Side-chain replacements in a nanobody directed at a putative Seg-like homing endonuclease

The starting design is a 121-residue nanobody (VHH) that the prediction cannot place with confidence on its target, a putative Seg-like homing endonuclease, possibly represented by a single domain. All structures and outcomes described here are computed, and none has been measured. Residues are numbered sequentially along each chain, without an antibody numbering scheme.

Target sequence: MYYYTYKITNKVNGHFYIGAHKTSNLNDGYMGSGTALKHAIKKYGADKFEKQILKFHDSQEEMYEHEKELVNADLVLNKKSYNIKLGGHGGFDYVNATNSKEFILE

Starting nanobody: QVQLQESGGGLVQAGGSLRLSCAASGRTSSILILGWFRQAPGTEREFVAAIIWDSGEGYYADSVKGRFTISIDKAKNTVYLQMNSLKPEDTAVYYCAAKSFDEDDRLYLYWGQGTQVTVSS

In silico complex, binder last:
Amino acid sequence: MYYYTYKITNKVNGHFYIGAHKTSNLNDGYMGSGTALKHAIKKYGADKFEKQILKFHDSQEEMYEHEKELVNADLVLNKKSYNIKLGGHGGFDYVNATNSKEFILE
Amino acid sequence: QVQLQESGGGLVQAGGSLRLSCAASGRTSSILILGWFRQAPGTEREFVAAIIWDSGEGYYADSVKGRFTISIDKAKNTVYLQMNSLKPEDTAVYYCAAKSFDEDDRLYLYWGQGTQVTVSS
Repeated sequence: MYYYTYKITNKVNGHFYIGAHKTSNLNDGYMGSGTALKHAIKKYGADKFEKQILKFHDSQEEMYEHEKELVNADLVLNKKSYNIKLGGHGGFDYVNATNSKEFILE
Repeated sequence: QVQLQESGGGLVQAGGSLRLSCAASGRTSSILILGWFRQAPGTEREFVAAIIWDSGEGYYADSVKGRFTISIDKAKNTVYLQMNSLKPEDTAVYYCAAKSFDEDDRLYLYWGQGTQVTVSS
């Protein structure tokens, strides 16, 4: 079983989607699930979109924690992001706020 | 093409309540998600809450869960943020933001001008 976080990029305009996927087959052709992303794929054509695996995870919990970190409110409200739902599926710790300025001080 | 107007800010004592409104006008039929951010002096802008326009499903920052409620009135093109059990730490300028497709089906992000919320001890 594979667990990965990914980024799909529209090569025409640089707009993107970040998500998570659980699969037993890395060649399953999966290209995201978001409604805004699917609208864009219909408009621009699937050949204009590129998927990049960001990270493989050892568990579903680790995968969703990474998705929650990446797909935060700033990303969902970013003008180039197709994401319209926050990442993660449970009560995750808020990690993205601690990744910002506080880590720069190190 | 989308204009956002916040209202409902003001001065309130700790433990009190306020309701913020964000009225959307213009091309509101293409709005995907509307959210609230806040910024206190000397800090980065912080996510508060967001609502998916179509489904009405809401999302909250951990710091406001259980105290704030986001809701939508599609007939008035207005999103509300009900803020209960307010704390001095909630003092900030609150910004409404909307993500929408423009007329060329490109993503665009619109911001309101902000409304001040001040919570006194």

Each variant is compared with the parent sequence, the best design up to that point. Replacements are always in the binder.

The first variant combines S to D at position 55 and G to T at 58, in CDR2, with F to M at 101 and D to G at 105, in CDR3. It ranks higher and becomes the parent sequence. A pose now emerges, in which D55 forms a salt bridge with target K85 and M101 lies against target A36, H39, A40 and Y82. G105 only grazes the target, and T58 makes no consistent contact. Charge pairing and a flexible nonpolar side chain plausibly help, but no single replacement can be credited.

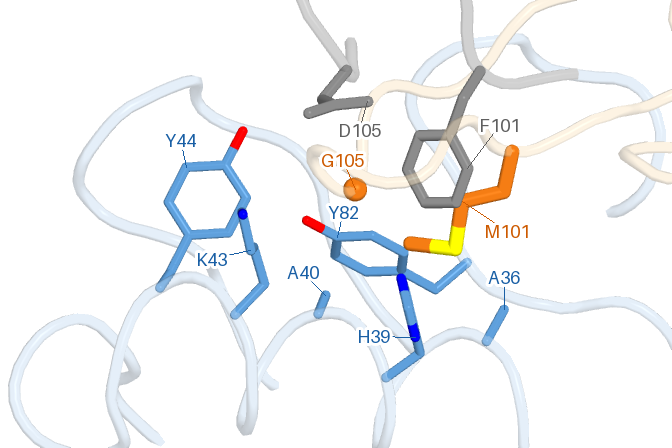
F to M at 101 and D to G at 105 near target A36, H39 and Y82, with old side chains gray, new ones orange and target residues blue. The close-ups each come from a single predicted structure, whose polar contacts are dashed; only those that persist from model to model count as bonds in the text.

R to Y at position 106, in CDR3, is predicted to strengthen binding greatly and is carried forward. The arginine merely brushed target Y44, whereas the tyrosine, in an adjusted pose, rests against target N13 and H15. A flat ring with a polar tip may suit these planar, polar side chains.

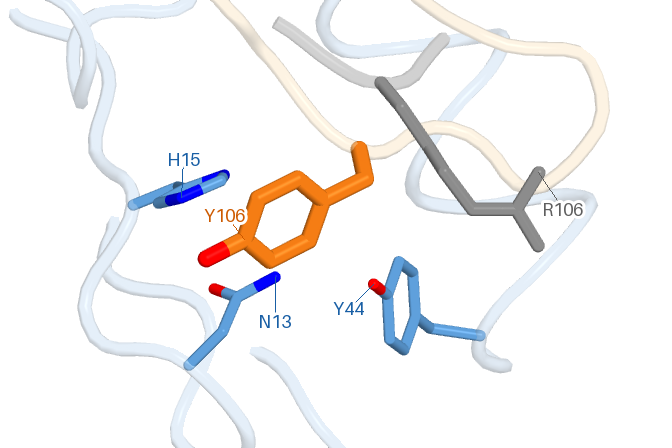
R to Y at 106, with target N13, H15 and Y44.

With Y to I at position 106, predicted affinity is much lower. The binder moves, and isoleucine trades the contacts with target N13 and H15 for a glancing one with Y44. Hydrophobicity alone appears insufficient here.

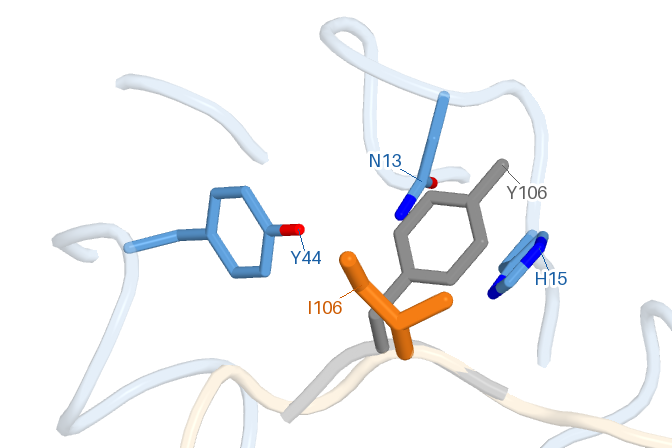
Y to I at 106, with target N13, H15 and Y44.

I to Y at position 52, in CDR2, ranks lower. Tyrosine keeps the packing against target I84 and K85 and adds hydrogen bonds to the backbone of I84 and L86, while binder K99 gains one to the backbone of target N78. The pose changes, and these apparent gains leave the decline unexplained.

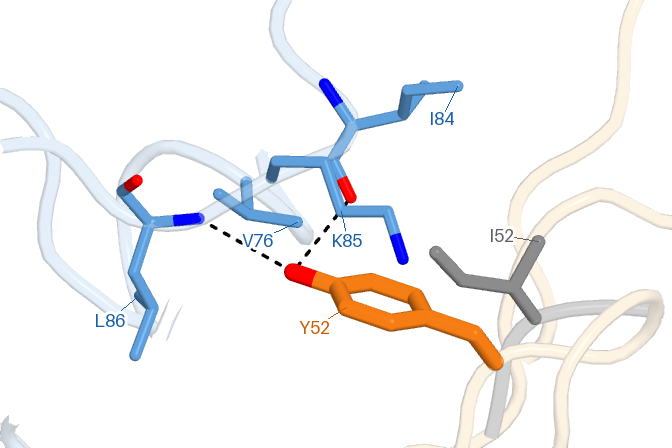
I to Y at 52, with target I84, K85 and L86.

I to K at position 33, in CDR1, is predicted to be strongly deleterious. Isoleucine lay against target L77. In the altered pose, lysine touches both V76 and L77 and hydrogen-bonds to the backbone of target I84. That bond may not repay the cost of bringing a charge among nonpolar side chains.

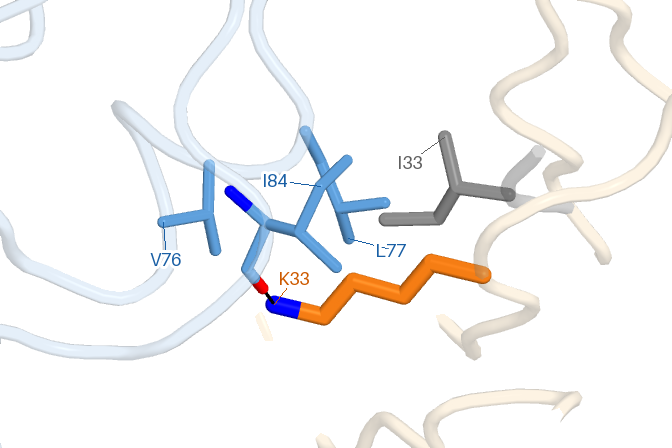
I to K at 33, with target V76, L77 and I84.

Pairing D to N at position 104 with L to F at 107, both in CDR3, ranks far lower. The binder can no longer be placed reliably. D104 was marginal to the interface, but L107 nestled among target H15, K80, S81 and Y82. A ring may fit poorly there, although the two effects cannot be separated.

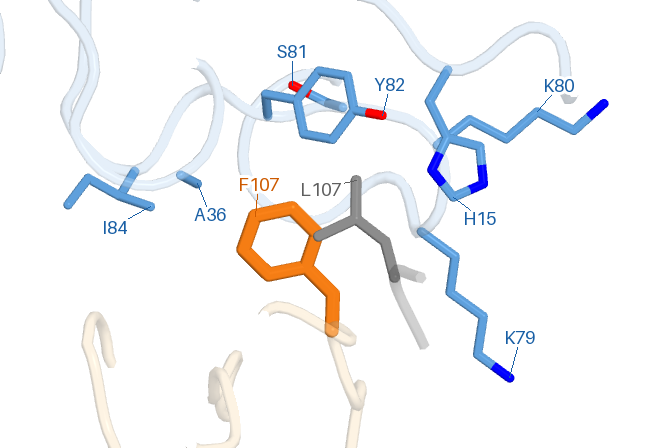
L to F at 107, with target H15, K80, S81 and Y82.

The next variant carries I to V at position 52, Y to L at 59, K to H at 99 and Y to S at 106, and is predicted to weaken binding severely. No dependable pose remains. All four parent residues touched the target, with Y59 against L86 and K99 hydrogen-bonded to the backbone of V76, S81 and N83. The shorter histidine probably cannot reproduce those bonds, and serine lacks the ring of Y106, but the cause is not isolated.

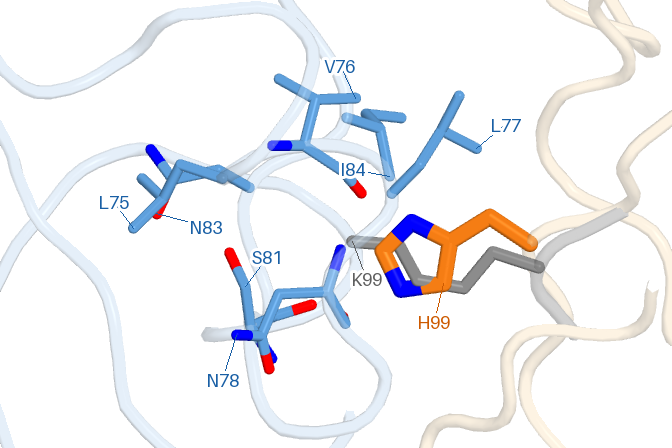
K to H at 99, laid onto the earlier pose, with target V76, S81 and N83.

G to Y at position 105 is predicted to be very harmful. Where glycine only skimmed the surface, tyrosine presses on target H39, A40 and K43. The binder repositions, and although its K99 gains contacts with target L77 and N78, its M101 loses target H39 and Y82. The added bulk seems to displace a useful neighbor.

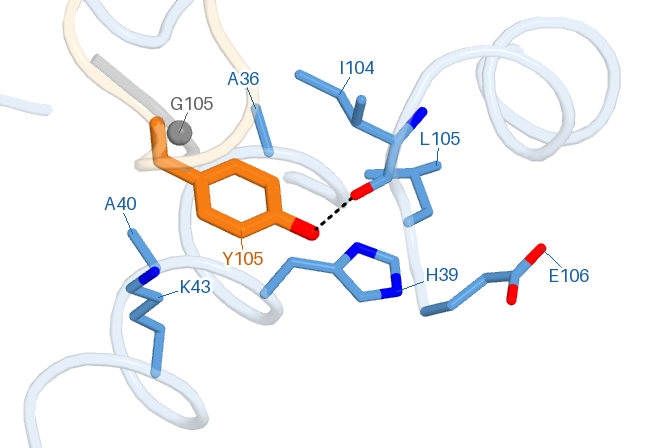
G to Y at 105, with the old binder laid onto the new pose, near target H39, A40 and K43.

Together, L to G at position 32, D to M at 104, G to N at 105 and Y to F at 108 rank much lower. The pose becomes uncertain. Of the original residues, only L32 in CDR1 made firm contact, with target I84. Removing that side chain or adding one at 105 could each contribute.

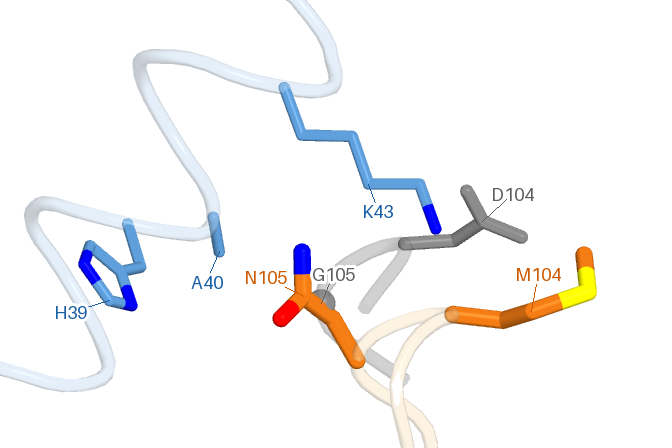
G to N at 105 and D to M at 104, with target H39, A40 and K43.

Y to W at position 106 is predicted to weaken binding sharply. Tyrosine's fit against target N13 and H15 gives way to no credible pose. Aromaticity is apparently not enough, perhaps because the indole is too large or lacks the hydroxyl.

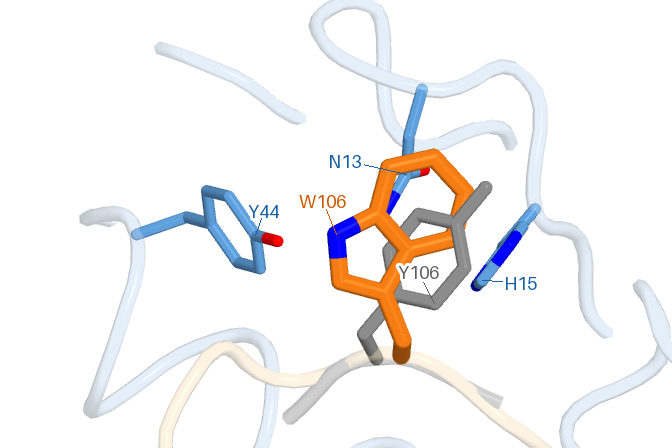
Y to W at 106, with target N13, H15 and Y44.

Y to W at position 59, in CDR2, is predicted to be neutral and is not retained. Tryptophan keeps target L86 and also reaches A73 and V76, while a change of pose brings binder I33 against target I84. This nonpolar patch seems to accept a larger ring without rewarding it.

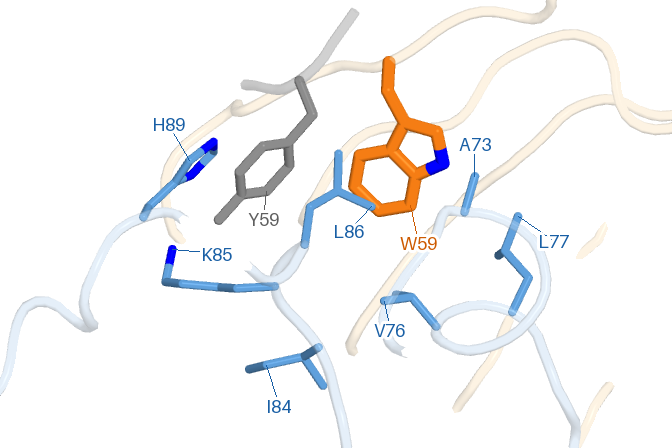
Y to W at 59, with target A73, V76 and L86.

G to D at position 105, which restores the starting residue, ranks far lower. Glycine sat close to target H39, A40, Y44 and Y82, and with aspartate the placement is no longer trustworthy. This suggests that glycine contributed to the first variant's gain, through its small size or backbone freedom.

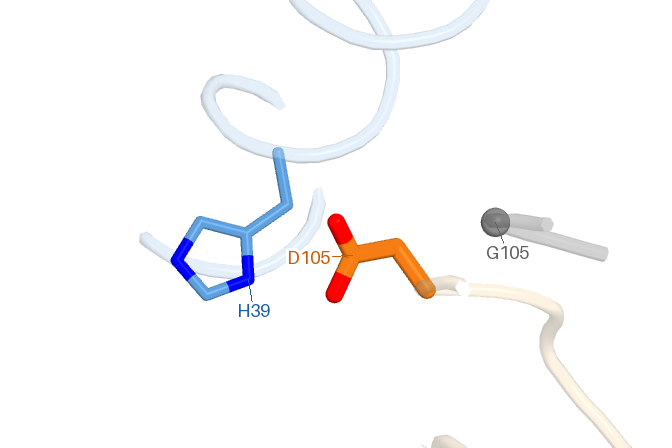
G to D at 105, with target H39.

For Y to F at position 59 combined with G to L at 105, predicted affinity is again much lower. In a rearranged complex, F59 contacts target A73 and L86, and L105 meets target H39 and K43. Gains elsewhere include a salt bridge from binder D104 to target K43, yet binder M101 loses target H39. The resemblance to the tyrosine variant at 105 points to that position, without excluding an effect at 59.

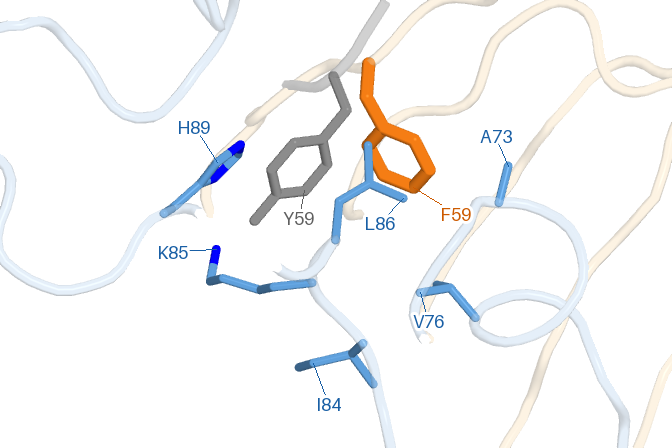
Y to F at 59, with target A73 and L86.

I to L at position 33 together with I to V at 52 is predicted to be beneficial, giving a new parent sequence. Leucine extends the contact at 33 from target L77 to V76 as well, while valine draws back from target I84 and K85. As the binder resettles, its Y59 hydrogen-bonds to the backbone of target L86, and its K99 gains contact with target L77 and a bond to the backbone of N78. The pair may allow better seating, though neither replacement is tested alone.

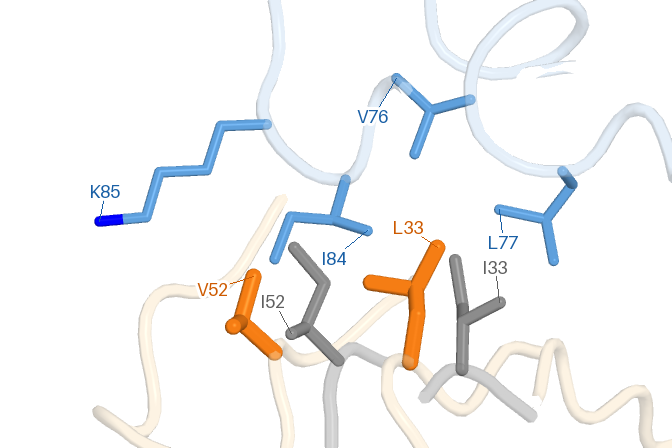
I to L at 33 and I to V at 52, with target V76, L77, I84 and K85.

A variant with L to T at position 32, L to D at 33, E to Y at 103 and L to E at 107 is predicted to be highly deleterious. It has no well-defined pose. The leucines all packed against the target, and the backbone of E103 hydrogen-bonded to target H39. Making those leucine sites polar or charged is a plausible cause.

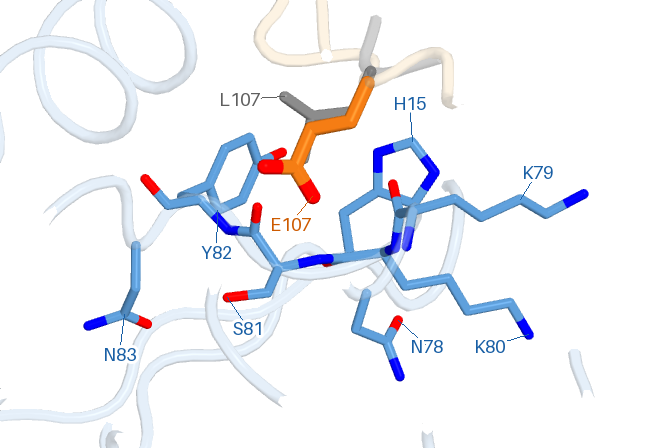
L to E at 107, laid onto the earlier pose, with target H15, K80, S81 and Y82.

A to I at position 50, K to L at 99, Y to N at 106 and L to Q at 109 jointly rank far lower. Confidence in the pose is lost. A50 lay at the edge of target L77, and L109 against target K79. Leucine at 99 cannot donate lysine's side-chain hydrogen bonds, but the ring at 106 also disappears, so responsibility remains open.

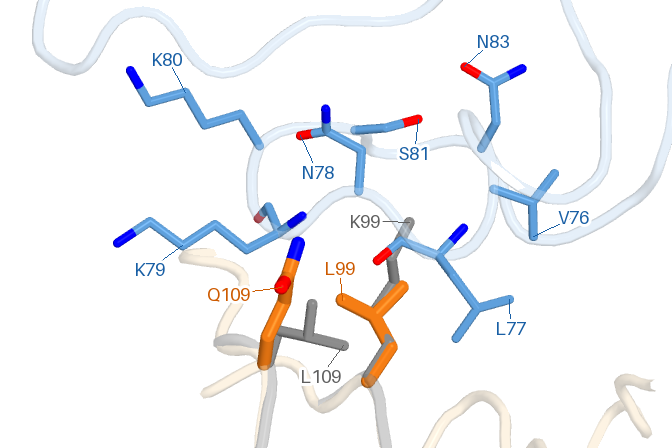
K to L at 99 and L to Q at 109, laid onto the earlier pose, with target V76, N78, K79, S81 and N83.

Combining L to I at position 33, V to T at 52, M to F at 101 and Y to E at 106 is predicted to be very harmful. Again no reliable pose results. Isoleucine at 33 was compatible with earlier poses, so suspicion falls more on the others, particularly the loss of M101 against target A36, H39 and Y82 and of Y106 against target N13 and H15.

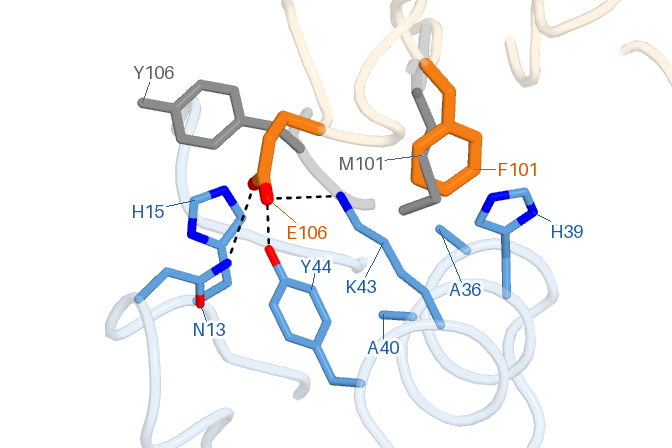
Y to E at 106 and M to F at 101, with target N13, H15, A36 and H39.

L to I at position 107 is predicted to weaken binding greatly. Isoleucine retains target H15 and Y82 but exchanges K80 and S81 for K79. The binder is displaced, its Y106 losing target N13 and its Y59 the bond to target L86. Since the residues are isomers, the position of the branch probably matters.

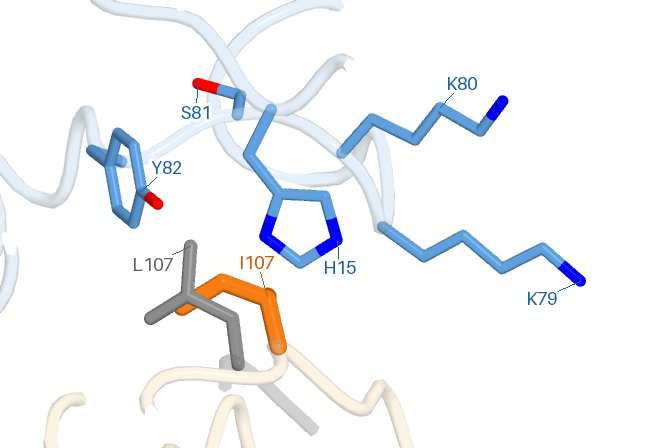
L to I at 107, with target H15, K79, K80, S81 and Y82.

L to F at position 34, in CDR1, is predicted to be harmless, ranking about level with the parent sequence, and is not adopted. Neither residue makes a lasting contact with the target, consistent with the lack of effect.

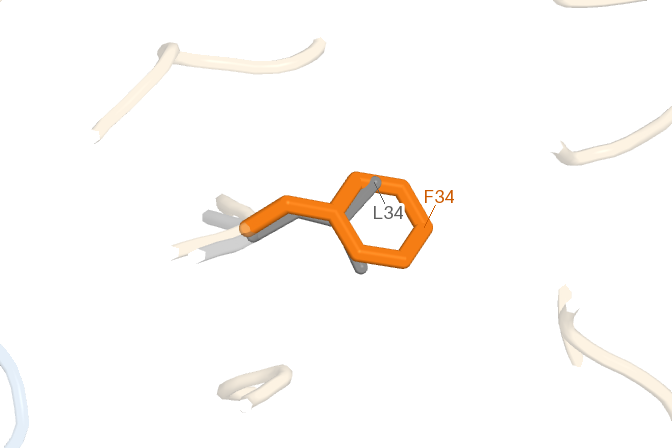
L to F at 34, with no target residue near enough to be drawn.

The best design is therefore the variant that introduced L33 and V52, which also inherits D55, T58, M101, G105 and Y106. It ranks far higher than the start, although its predicted interface is only moderately confident.

Final nanobody: QVQLQESGGGLVQAGGSLRLSCAASGRTSSILLLGWFRQAPGTEREFVAAIVWDDGETYYADSVKGRFTISIDKAKNTVYLQMNSLKPEDTAVYYCAAKSMDEDGYLYLYWGQGTQVTVSS

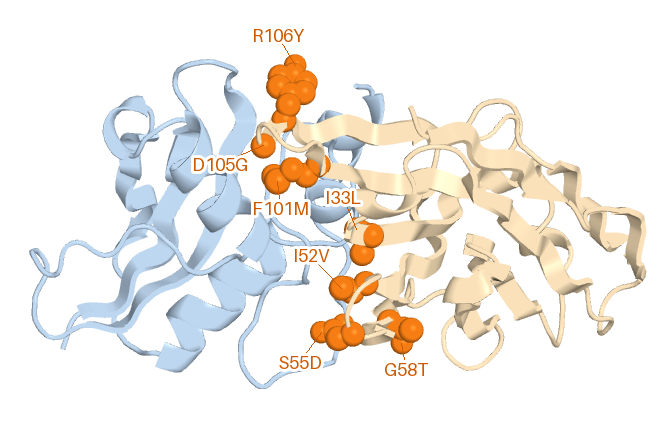
The final complex, with the target pale blue, the binder pale orange and side chains that differ from the start as orange spheres.

The predictions favor a binder whose CDR3 holds tyrosine at 106 against target N13 and H15, leucine at 107 among target H15, K80, S81 and Y82, and glycine at 105, leaving room for M101 beside target H39. These choices at 105 to 107 have the firmest support, as every single replacement away from them ranks far lower. Less directly, the predictions favor lysine at 99 to hydrogen-bond with the target backbone at V76, N78, S81 and N83, and acidic residues at 55 and 57 to pair with target K85. The target's nonpolar A73, V76, L77, I84 and L86 are met by leucines at 32 and 33, an aromatic residue at 59, and the untested framework residues F37 and F47. The changes to avoid are a side chain at 105, a charge at 33, a bulky ring at 52, and even conservative replacements at 106 or 107, since a similar residue or an extra contact is no assurance of higher predicted affinity.